The target is a thioesterase domain-containing protein, or possibly one domain of it.

Target sequence: MSSPKFSQAAEQLMQLRGLGPLAEKMGIQILELSAERAVATMPVEGNTQPLGVLHGGAHVVLGESLGSFAANVWAHPDKFAVGIEVNASHSKSVTSGTVTAVCTALNLGKTLATHEIVISDESGRRLSTVRITNFLKEKKS

Starting nanobody, numbered sequentially along the chain: QVQLQESGGGLVQPGGSLRLSCAASGSLLGYLEMGWYRQPPGKQREWVATINPKSVSVYADSVKGRFAISRDNAKNTVYLQMNDLKPEDTAVYYCNADHFFDNSWGQGTQVTVSS

Backbone model:
């Protein structure tokens, strides 16, 4: 069974907030978004480090962005998610084309949400693995 | 810190309309996501609608097409126009201002829909 590419909460949050200036500057495009799963792409061009490979930090921004969107979908509307930790392990390099990030939930809790983001090149080689933890803050009364 | 005060609640017959207002003081609403929540008798508070700084709005399914959230930044005020009211809309309605890492709530205004 296929799921909608964007959950209802994801559509609402994208309407309210969009991608934001950093993700737009880096050419990030979200293709699927839900609390449990998200998919995005990012071009290599414009995001390279001085030796011409995709910047390791660009993987971190892509992963953090995607994981944070997914966590906020989980939190909407009664809570909001704040990223408190991100880490990445970079295992291969790429010099051109478009990378694809696949985000999956590791845990969708009451207090914390954790996601893993695997970033691959066009041939499917894993380039980086990003993990993000979001703290879920209740709206106080 | 923003302080919020709701007004406009009352008793109305089914099918009627009310407009709720949320006036802010102490800060400018123009930079904040604003929302309406409601707490029906004996139930948990539930989300109704949200409006962003650029007046893009989103709604809970239960009120879509009947309620409209709007903002007037010059008056530092957010509104909730409620049309075609139903008994299940009976609740205390709360205004919320989202401060990025915190939020502010008003004291609430009672809406009662009953014949």
């Amino acid at each position: 069974m296929s799921s909608p590419k964007f959950s209802q909460a994801a559509e609402q949050l994208m309407q309210l907030r969009g991608l934001g200036p950093l993700a737009e500057k880096m050419g990030i495009q979200i293709l699927e978004l839900s609390a449990e799963r998200a998919v995005a792409t990012m071009p290599v061009e414009g995001n390279t480090q001085p030796l011409g490979v995709l910047h390791g930090g660009a993987h971190v921004v892509l992963g953090e962005s995607l994981g944070s969107f997914a966590a906020n979908v989980w939190a909407h509307p009664d809570k909001f998610a704040v990223g408190i930790e991100v880490n990445a392990s970079h295992s291969k390099s790429v010099t051109s084309g478009t990378v694809t990030a696949v985000c999956t939930a590791l845990n969708l809790g009451k207090t914390l949400a954790t996601h893993e983001i695997v970033i691959s090149d066009e041939s499917g080689r894993r380039l980086s693995t990003v993990r993000i933890t979001n703290f879920l803050k209740e709206k106080k009364s | 810190q923003v302080q919020l005060q709701e007004s406009g609640g009352g008793l109305v017959q089914p099918g009627g309309s009310l407009r709720l207002s949320c006036a802010a003081s102490g800060s400018l609403l123009g930079y904040l996501e604003m929302g309406w929540y409601r707490q029906p008798p004996g139930k948990q508070r539930e989300w109704v609608a949200t409006i962003n700084p650029k007046s893009v709005s989103v709604y809970a399914d239960s009120v879509k097409g009947r309620f409209a959230i709007s903002r007037d930044n010059a008056k530092n005020t957010v509104y909730l126009q409620m049309n075609d009211l139903k008994p299940e809309d009976t609740a205390v309605y709360y205004c919320n201002a989202d401060h990025f890492f915190d939020n502010s709530w008003g004291q609430g205004t009672q809406v009662t829909v009953s014949s």

All structures here are computer predictions, and every outcome was calculated from the modelled interface rather than measured.

## Mutant 1: I51→A and D102→G

The binder edits I51→A and D102→G were together strongly disfavored by the calculation. I51 in CDR2 had only grazed the target's L16, and D102 in CDR3 had only grazed its F80 and K137, yet the mutant could not be placed reliably on the target. Lost internal packing or a looser CDR3 might have been responsible, but the edits were not separated. The starting sequence remained the working design.

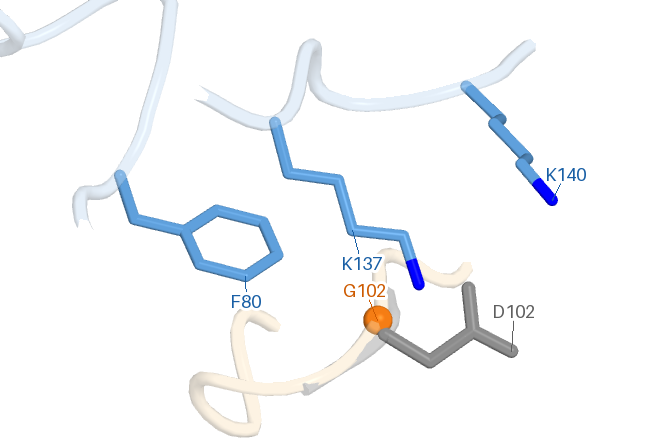
D102→G near target F80, K137 and K140, with the mutant laid onto the earlier pose (old side chain gray, new one orange, target residues blue). Throughout, dashed lines are the polar contacts of just the one model drawn; some don't hold up in repeat predictions, and the text doesn't count them.

## Mutant 2: N52→Y and N96→D

Pairing N52→Y with N96→D was predicted to be highly deleterious. N52 in CDR2 had hydrogen-bonded to the backbone of target L16, while N96 in CDR3 lay at the fringe of target K139. No dependable binding geometry emerged. Tyrosine may have been too long to reproduce the asparagine's bond, although the new charge at 96 could also have contributed. Neither edit was kept.

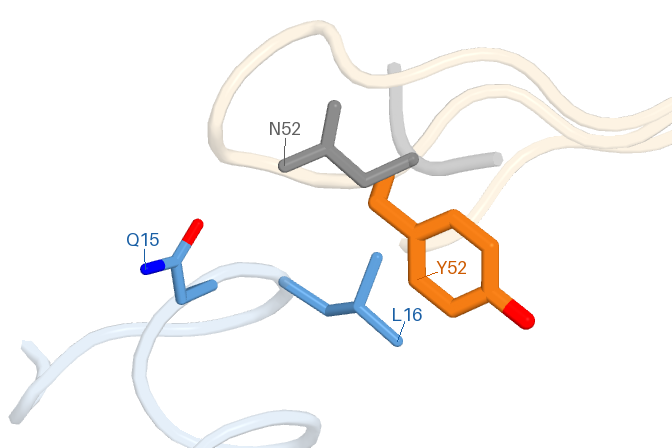
N52→Y beside target Q15 and L16.

## Mutant 3: F101→Y

F101→Y in CDR3 was expected to hurt, and was set aside. The phenylalanine had rested against V82 on a target strand, with its backbone hydrogen-bonded to target K137. Tyrosine adds only a hydroxyl and could in principle preserve both interactions, so the contacts did not explain why this mutant's pose was uncertain.

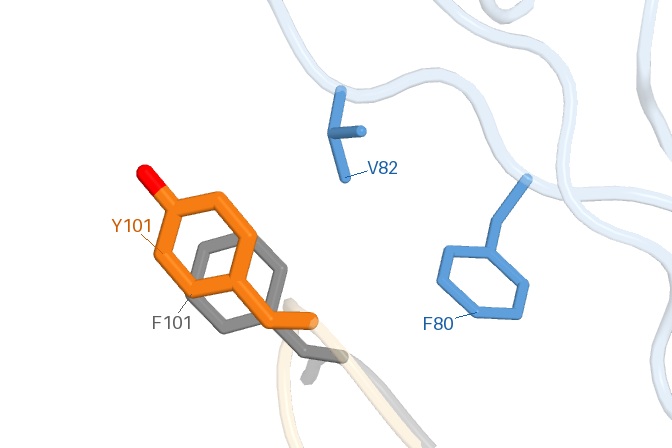
F101→Y beside target F80 and V82.

## Mutant 4: Y59→A

The calculation strongly disfavored Y59→A in CDR2. Y59 had bonded to target Q12 through its backbone, which alanine retains, but the mutant yielded no trustworthy complex. The ring may have supported the binder's own structure and so held that backbone in position. The tyrosine stayed.

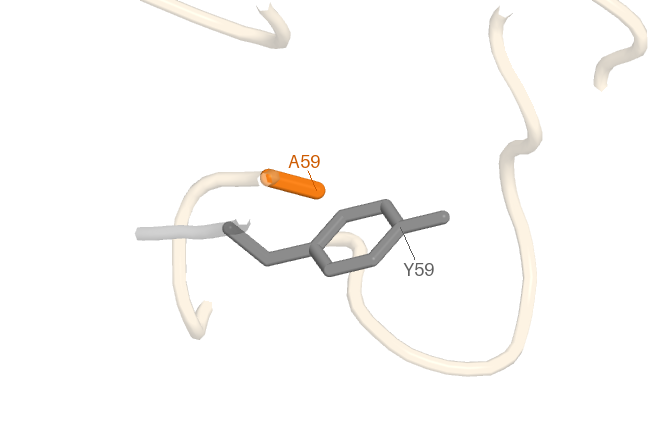
Y59→A, with no target residue close enough to be drawn.

## Mutant 5: V56→P

V56→P was computed to be very unfavorable and was dropped. This CDR2 valine had lain against Q15 in a target helix, and with proline the binder had no convincing placement. Proline restricts the backbone and removes its amide hydrogen, so it may have distorted the loop as well as disturbing the valine's fit.

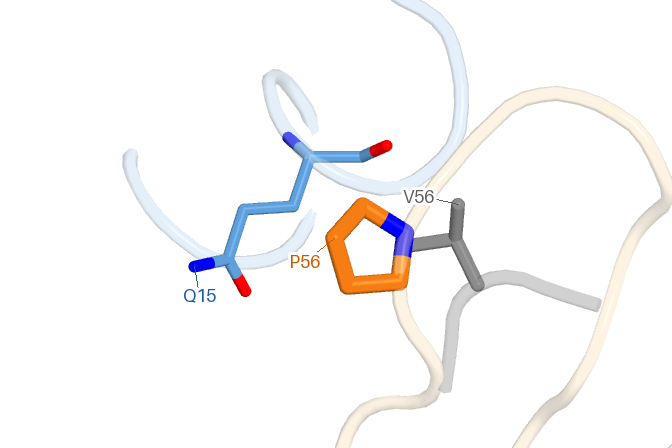
V56→P near target Q15, with the mutant laid onto the earlier pose.

## Mutant 6: Y59→S and F101→Q

Together, Y59→S and F101→Q were predicted to be deleterious. Both replaced an aromatic ring with a smaller polar group, one at the backbone bond to target Q12 and the other against target V82. Glutamine is probably a poorer partner for valine, but the pose was unresolved and either edit could have been at fault. Both were discarded.

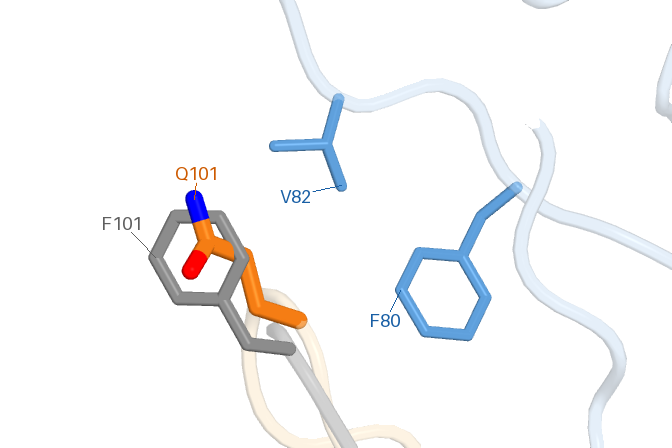
F101→Q beside target F80 and V82.

## Mutant 7: D98→I and F100→L

The CDR3 pair D98→I and F100→L was expected to hurt. D98 had formed a salt bridge with target K139, whereas F100 had only brushed target F80. The mutant could not be modelled in a reliable position. Removing the lysine's charged partner was the likelier cause, though this was not isolated. The working design was unchanged.

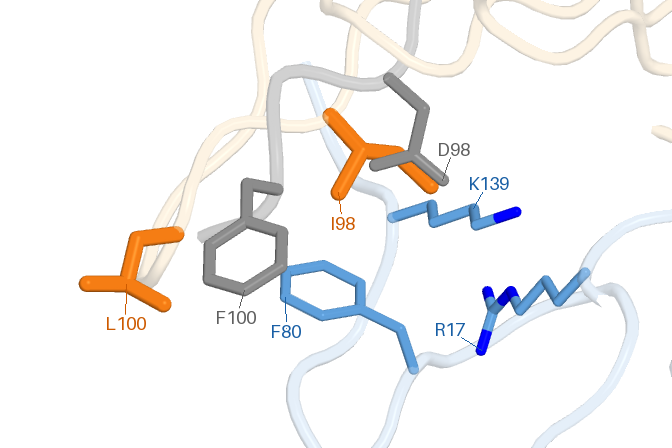
D98→I and F100→L with target R17, F80 and K139.

## Mutant 8: N103→S

N103→S in CDR3 was strongly favored by the calculation. The asparagine had leaned on target K139, and the serine sat against target F80 instead. No new hydrogen bond to the target appeared at this position, so the smaller side chain may simply have let CDR3 settle more comfortably. This mutant became the working design.

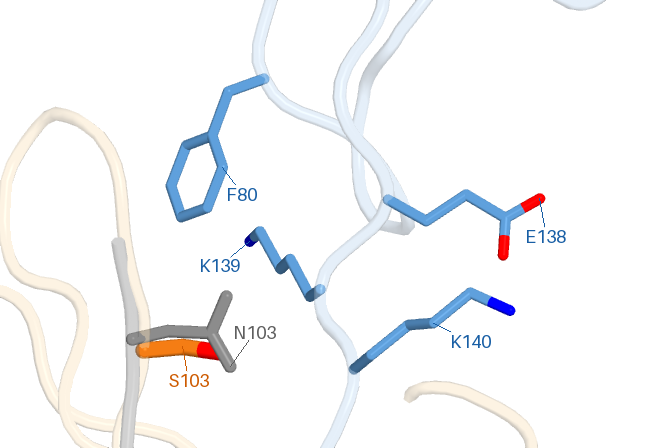
N103→S among target F80, E138, K139 and K140.

## Mutant 9: V58→L

V58→L in CDR2 was predicted to be highly deleterious. The valine had nestled among Q12, Q15 and L16 on the target's helical surface, and leucine left the complex poorly defined. Since both residues are hydrophobic, shape was the probable problem, with the longer side chain crowding a close fit. V58 was retained.

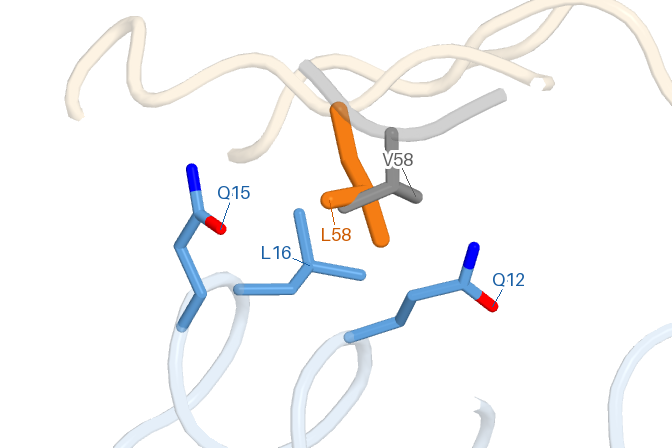
V58→L against target Q12, Q15 and L16.

## Mutant 10: Y59→V and S103→G

Combining Y59→V with S103→G was computed to be very unfavorable, and neither was adopted. The edits removed the ring at the backbone bond to target Q12 and the serine side chain against target F80, and no credible pose remained. Every replacement of Y59 had now accompanied a setback, so this said little about glycine at 103 alone.

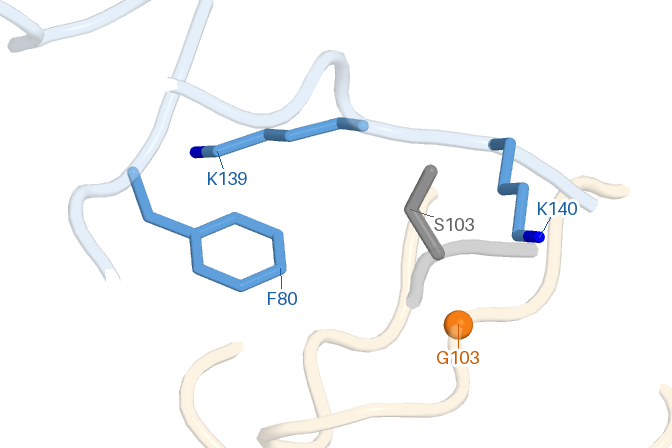
S103→G near target F80, K139 and K140.

## Mutant 11: M34→L

M34→L in CDR1 was expected to help, and it joined N103→S in the working design. Neither methionine nor leucine touched the target consistently. Elsewhere, binder D102 gained a salt bridge with target K137, while framework W47 lost contact with target H76. Position 34 usually points into a nanobody's core, so altered internal packing may have adjusted the binding surface.

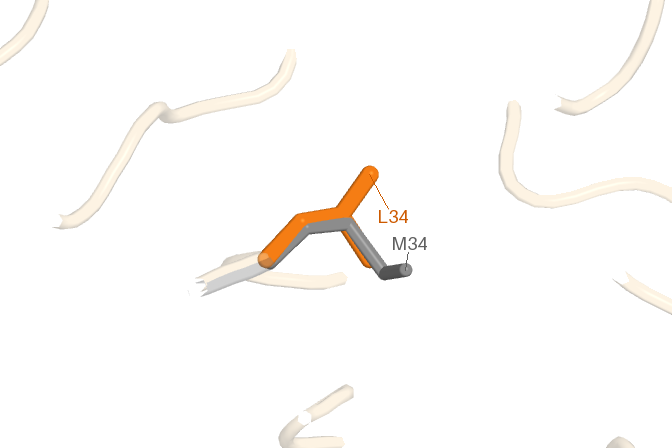
M34→L, with no target residue near enough to be shown.

## Mutant 12: F101→Y and D102→R

The calculation favored F101→Y together with D102→R, and both entered the working design. Y101 did what the phenylalanine had been doing, lying against target F80 and V82 with a backbone bond to K137. R102 gave up the aspartate's salt bridge to K137 and only skimmed that residue and F80, while binder W47 regained target H76.

These contacts did not clearly explain the gain. F101→Y alone had been disfavored in the starting sequence, so its effect may have depended on its neighbors, or the arginine may have outweighed it.

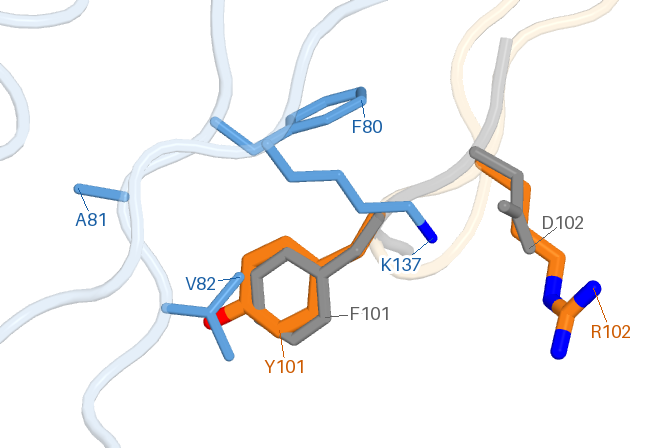
F101→Y and D102→R beside target F80, A81, V82 and K137.

## Mutant 13: V56→E

V56→E was expected to hurt badly and was not kept. The glutamate lost the valine's contact with target Q15 and merely grazed L16, and the binder shifted. Framework Y37 traded its hydrogen bonds to target K139 and the P77 backbone for a bond to Q12 and packing against P77. Binder W47 left target H76, and binder R45 formed a salt bridge with target D78. A long, charged side chain apparently suited this spot less well than compact valine.

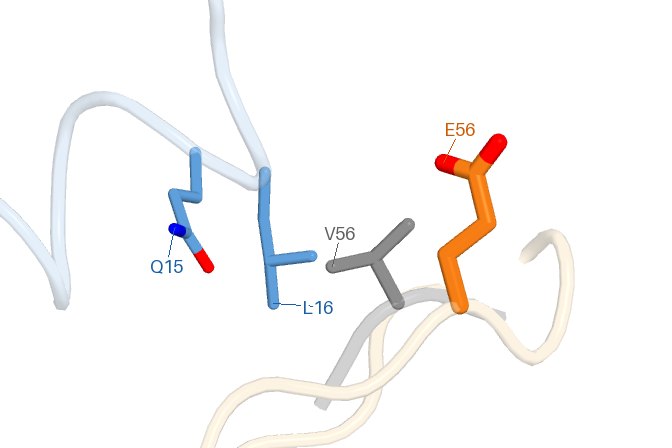
V56→E beside target Q15 and L16.

## Mutant 14: N52→Y and V56→S

N52→Y with V56→S was strongly disfavored by the calculation. Y52 exchanged the bond to the target's L16 backbone for one to the Q12 backbone and lay along Q15 and L16, while S56 had no lasting target contact. The binder moved much as in mutant 13, with the same changes at Y37 and R45, and its E33 lost a salt bridge to target R17. The tyrosine's new contacts thus came with the loss of anchors elsewhere, though either edit could have caused the shift. Both were dropped.

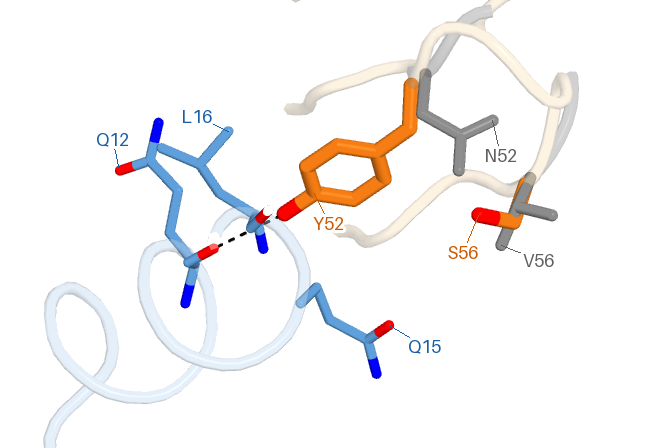
N52→Y and V56→S near target Q12, Q15 and L16, with the old binder laid onto the new pose.

## Mutant 15: D98→E

D98→E was computed to be unfavorable. In the working design, the aspartate touched target F80 and K139 and formed a salt bridge with the lysine. Glutamate still touched K139 but lost the bridge and the F80 contact. Its extra methylene probably misplaced the charge, suggesting that reach mattered as well as acidity. D98 stayed.

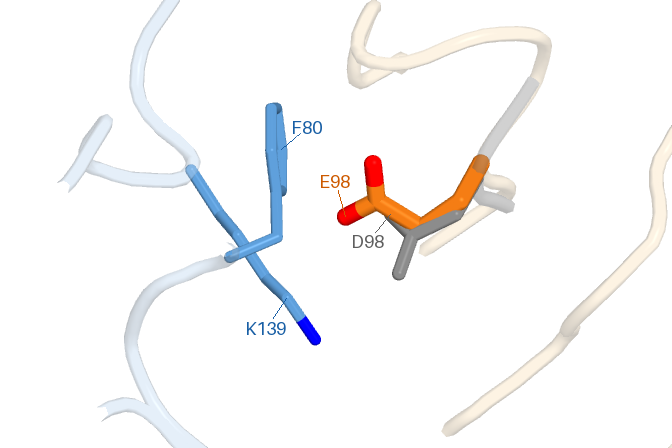
D98→E beside target F80 and K139.

## Mutant 16: R102→M

R102→M was predicted to be neutral, so the working design kept arginine. Both side chains made only glancing contact with target F80 and K137. Positive charge therefore seemed unnecessary at this peripheral position.

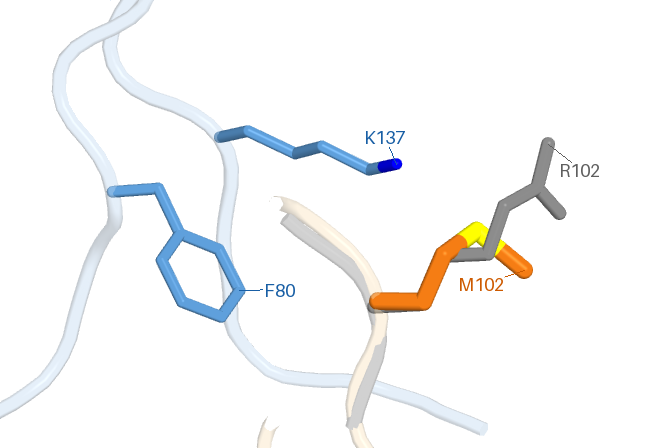
R102→M near target F80 and K137.

## Mutant 17: E33→S

E33→S in CDR1 was predicted to be severely deleterious and was discarded. Short, uncharged serine could not maintain the salt bridge with target R17 and only brushed L16. The binder shifted, losing Y37's bonds to target P77 and K139 and W47's contact with H76. New interactions, including binder R45 with target D78 and binder T50 with target Q12, did not compensate. The E33 bridge appeared to help fix the whole orientation.

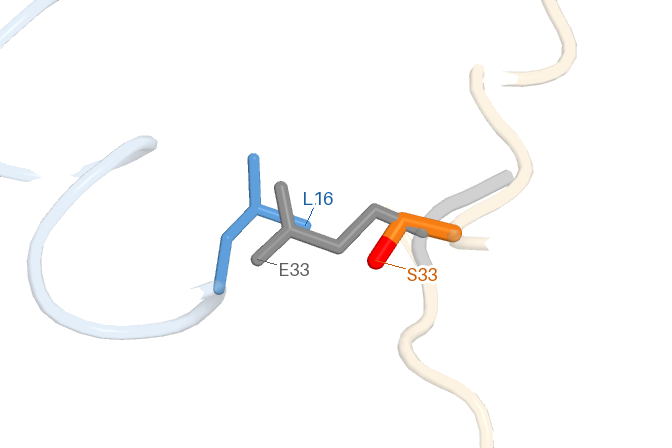
E33→S near target L16, with the old binder laid onto the new pose.

## Mutant 18: N52→S

The calculation disfavored N52→S, and asparagine was retained. Serine stayed against target L16 but no longer hydrogen-bonded to its backbone, probably because it was too short. Together with the tyrosine mutants, this suggested that the position needed a donor of asparagine's length.

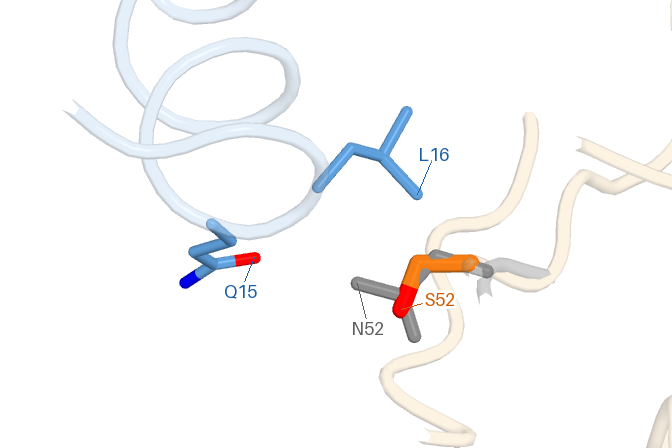
N52→S beside target Q15 and L16.

## What the predictions favor

The best design was mutant 12, carrying M34→L, F101→Y, D102→R and N103→S. Its interface was modelled with confidence, and it was strongly favored over the starting nanobody.

Final sequence: QVQLQESGGGLVQPGGSLRLSCAASGSLLGYLELGWYRQPPGKQREWVATINPKSVSVYADSVKGRFAISRDNAKNTVYLQMNDLKPEDTAVYYCNADHFYRSSWGQGTQVTVSS

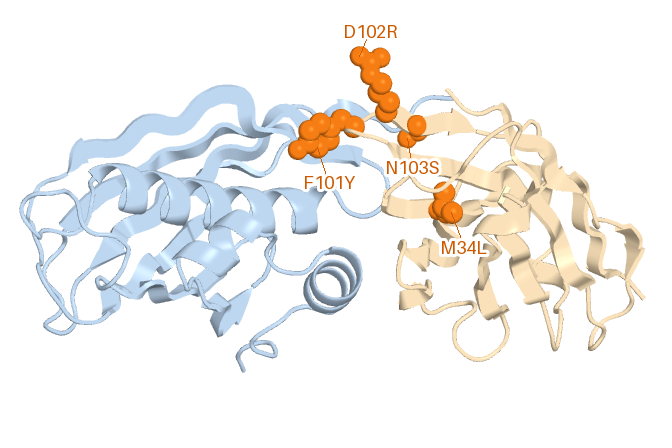
The whole final complex, with the target pale blue, the binder pale orange and the side chains that differ from the start as orange spheres.

On the target's helical surface, the predictions favored keeping the binder's original residues: acidic E33 opposite R17, N52 bonding to the L16 backbone, and compact valines at 56 and 58 against Q12, Q15 and L16. Y59 appeared to need its ring even though it bonded through its backbone. The binder's T50 against target L16 and D61 bonded to target Q8 completed this patch, but were never varied.

Along the target's strands and the loop after K137, the predictions favored a short acid at binder position 98 for K139, an aromatic ring at 101 against F80 and V82, and small serine at 103, which in the final model lay against K139. Position 102 accepted arginine or methionine, and leucine was preferred at 34, away from the target. The unedited framework also carried much of the interface, with Y37 bonding to target P77 and K139, R45 bonding to S141, W47 covering Q12, H76 and P77, and W105 lying along K139 to S141.

The predictions argued against removing the charge at binder position 33, lengthening the side chains at 58 or 98, placing proline or glutamate at 56, and replacing N52 or Y59. New contacts were no sign of progress when they came with a shifted pose, and every mutant in which Y37 gave up its bonds to target P77 and K139 was strongly disfavored.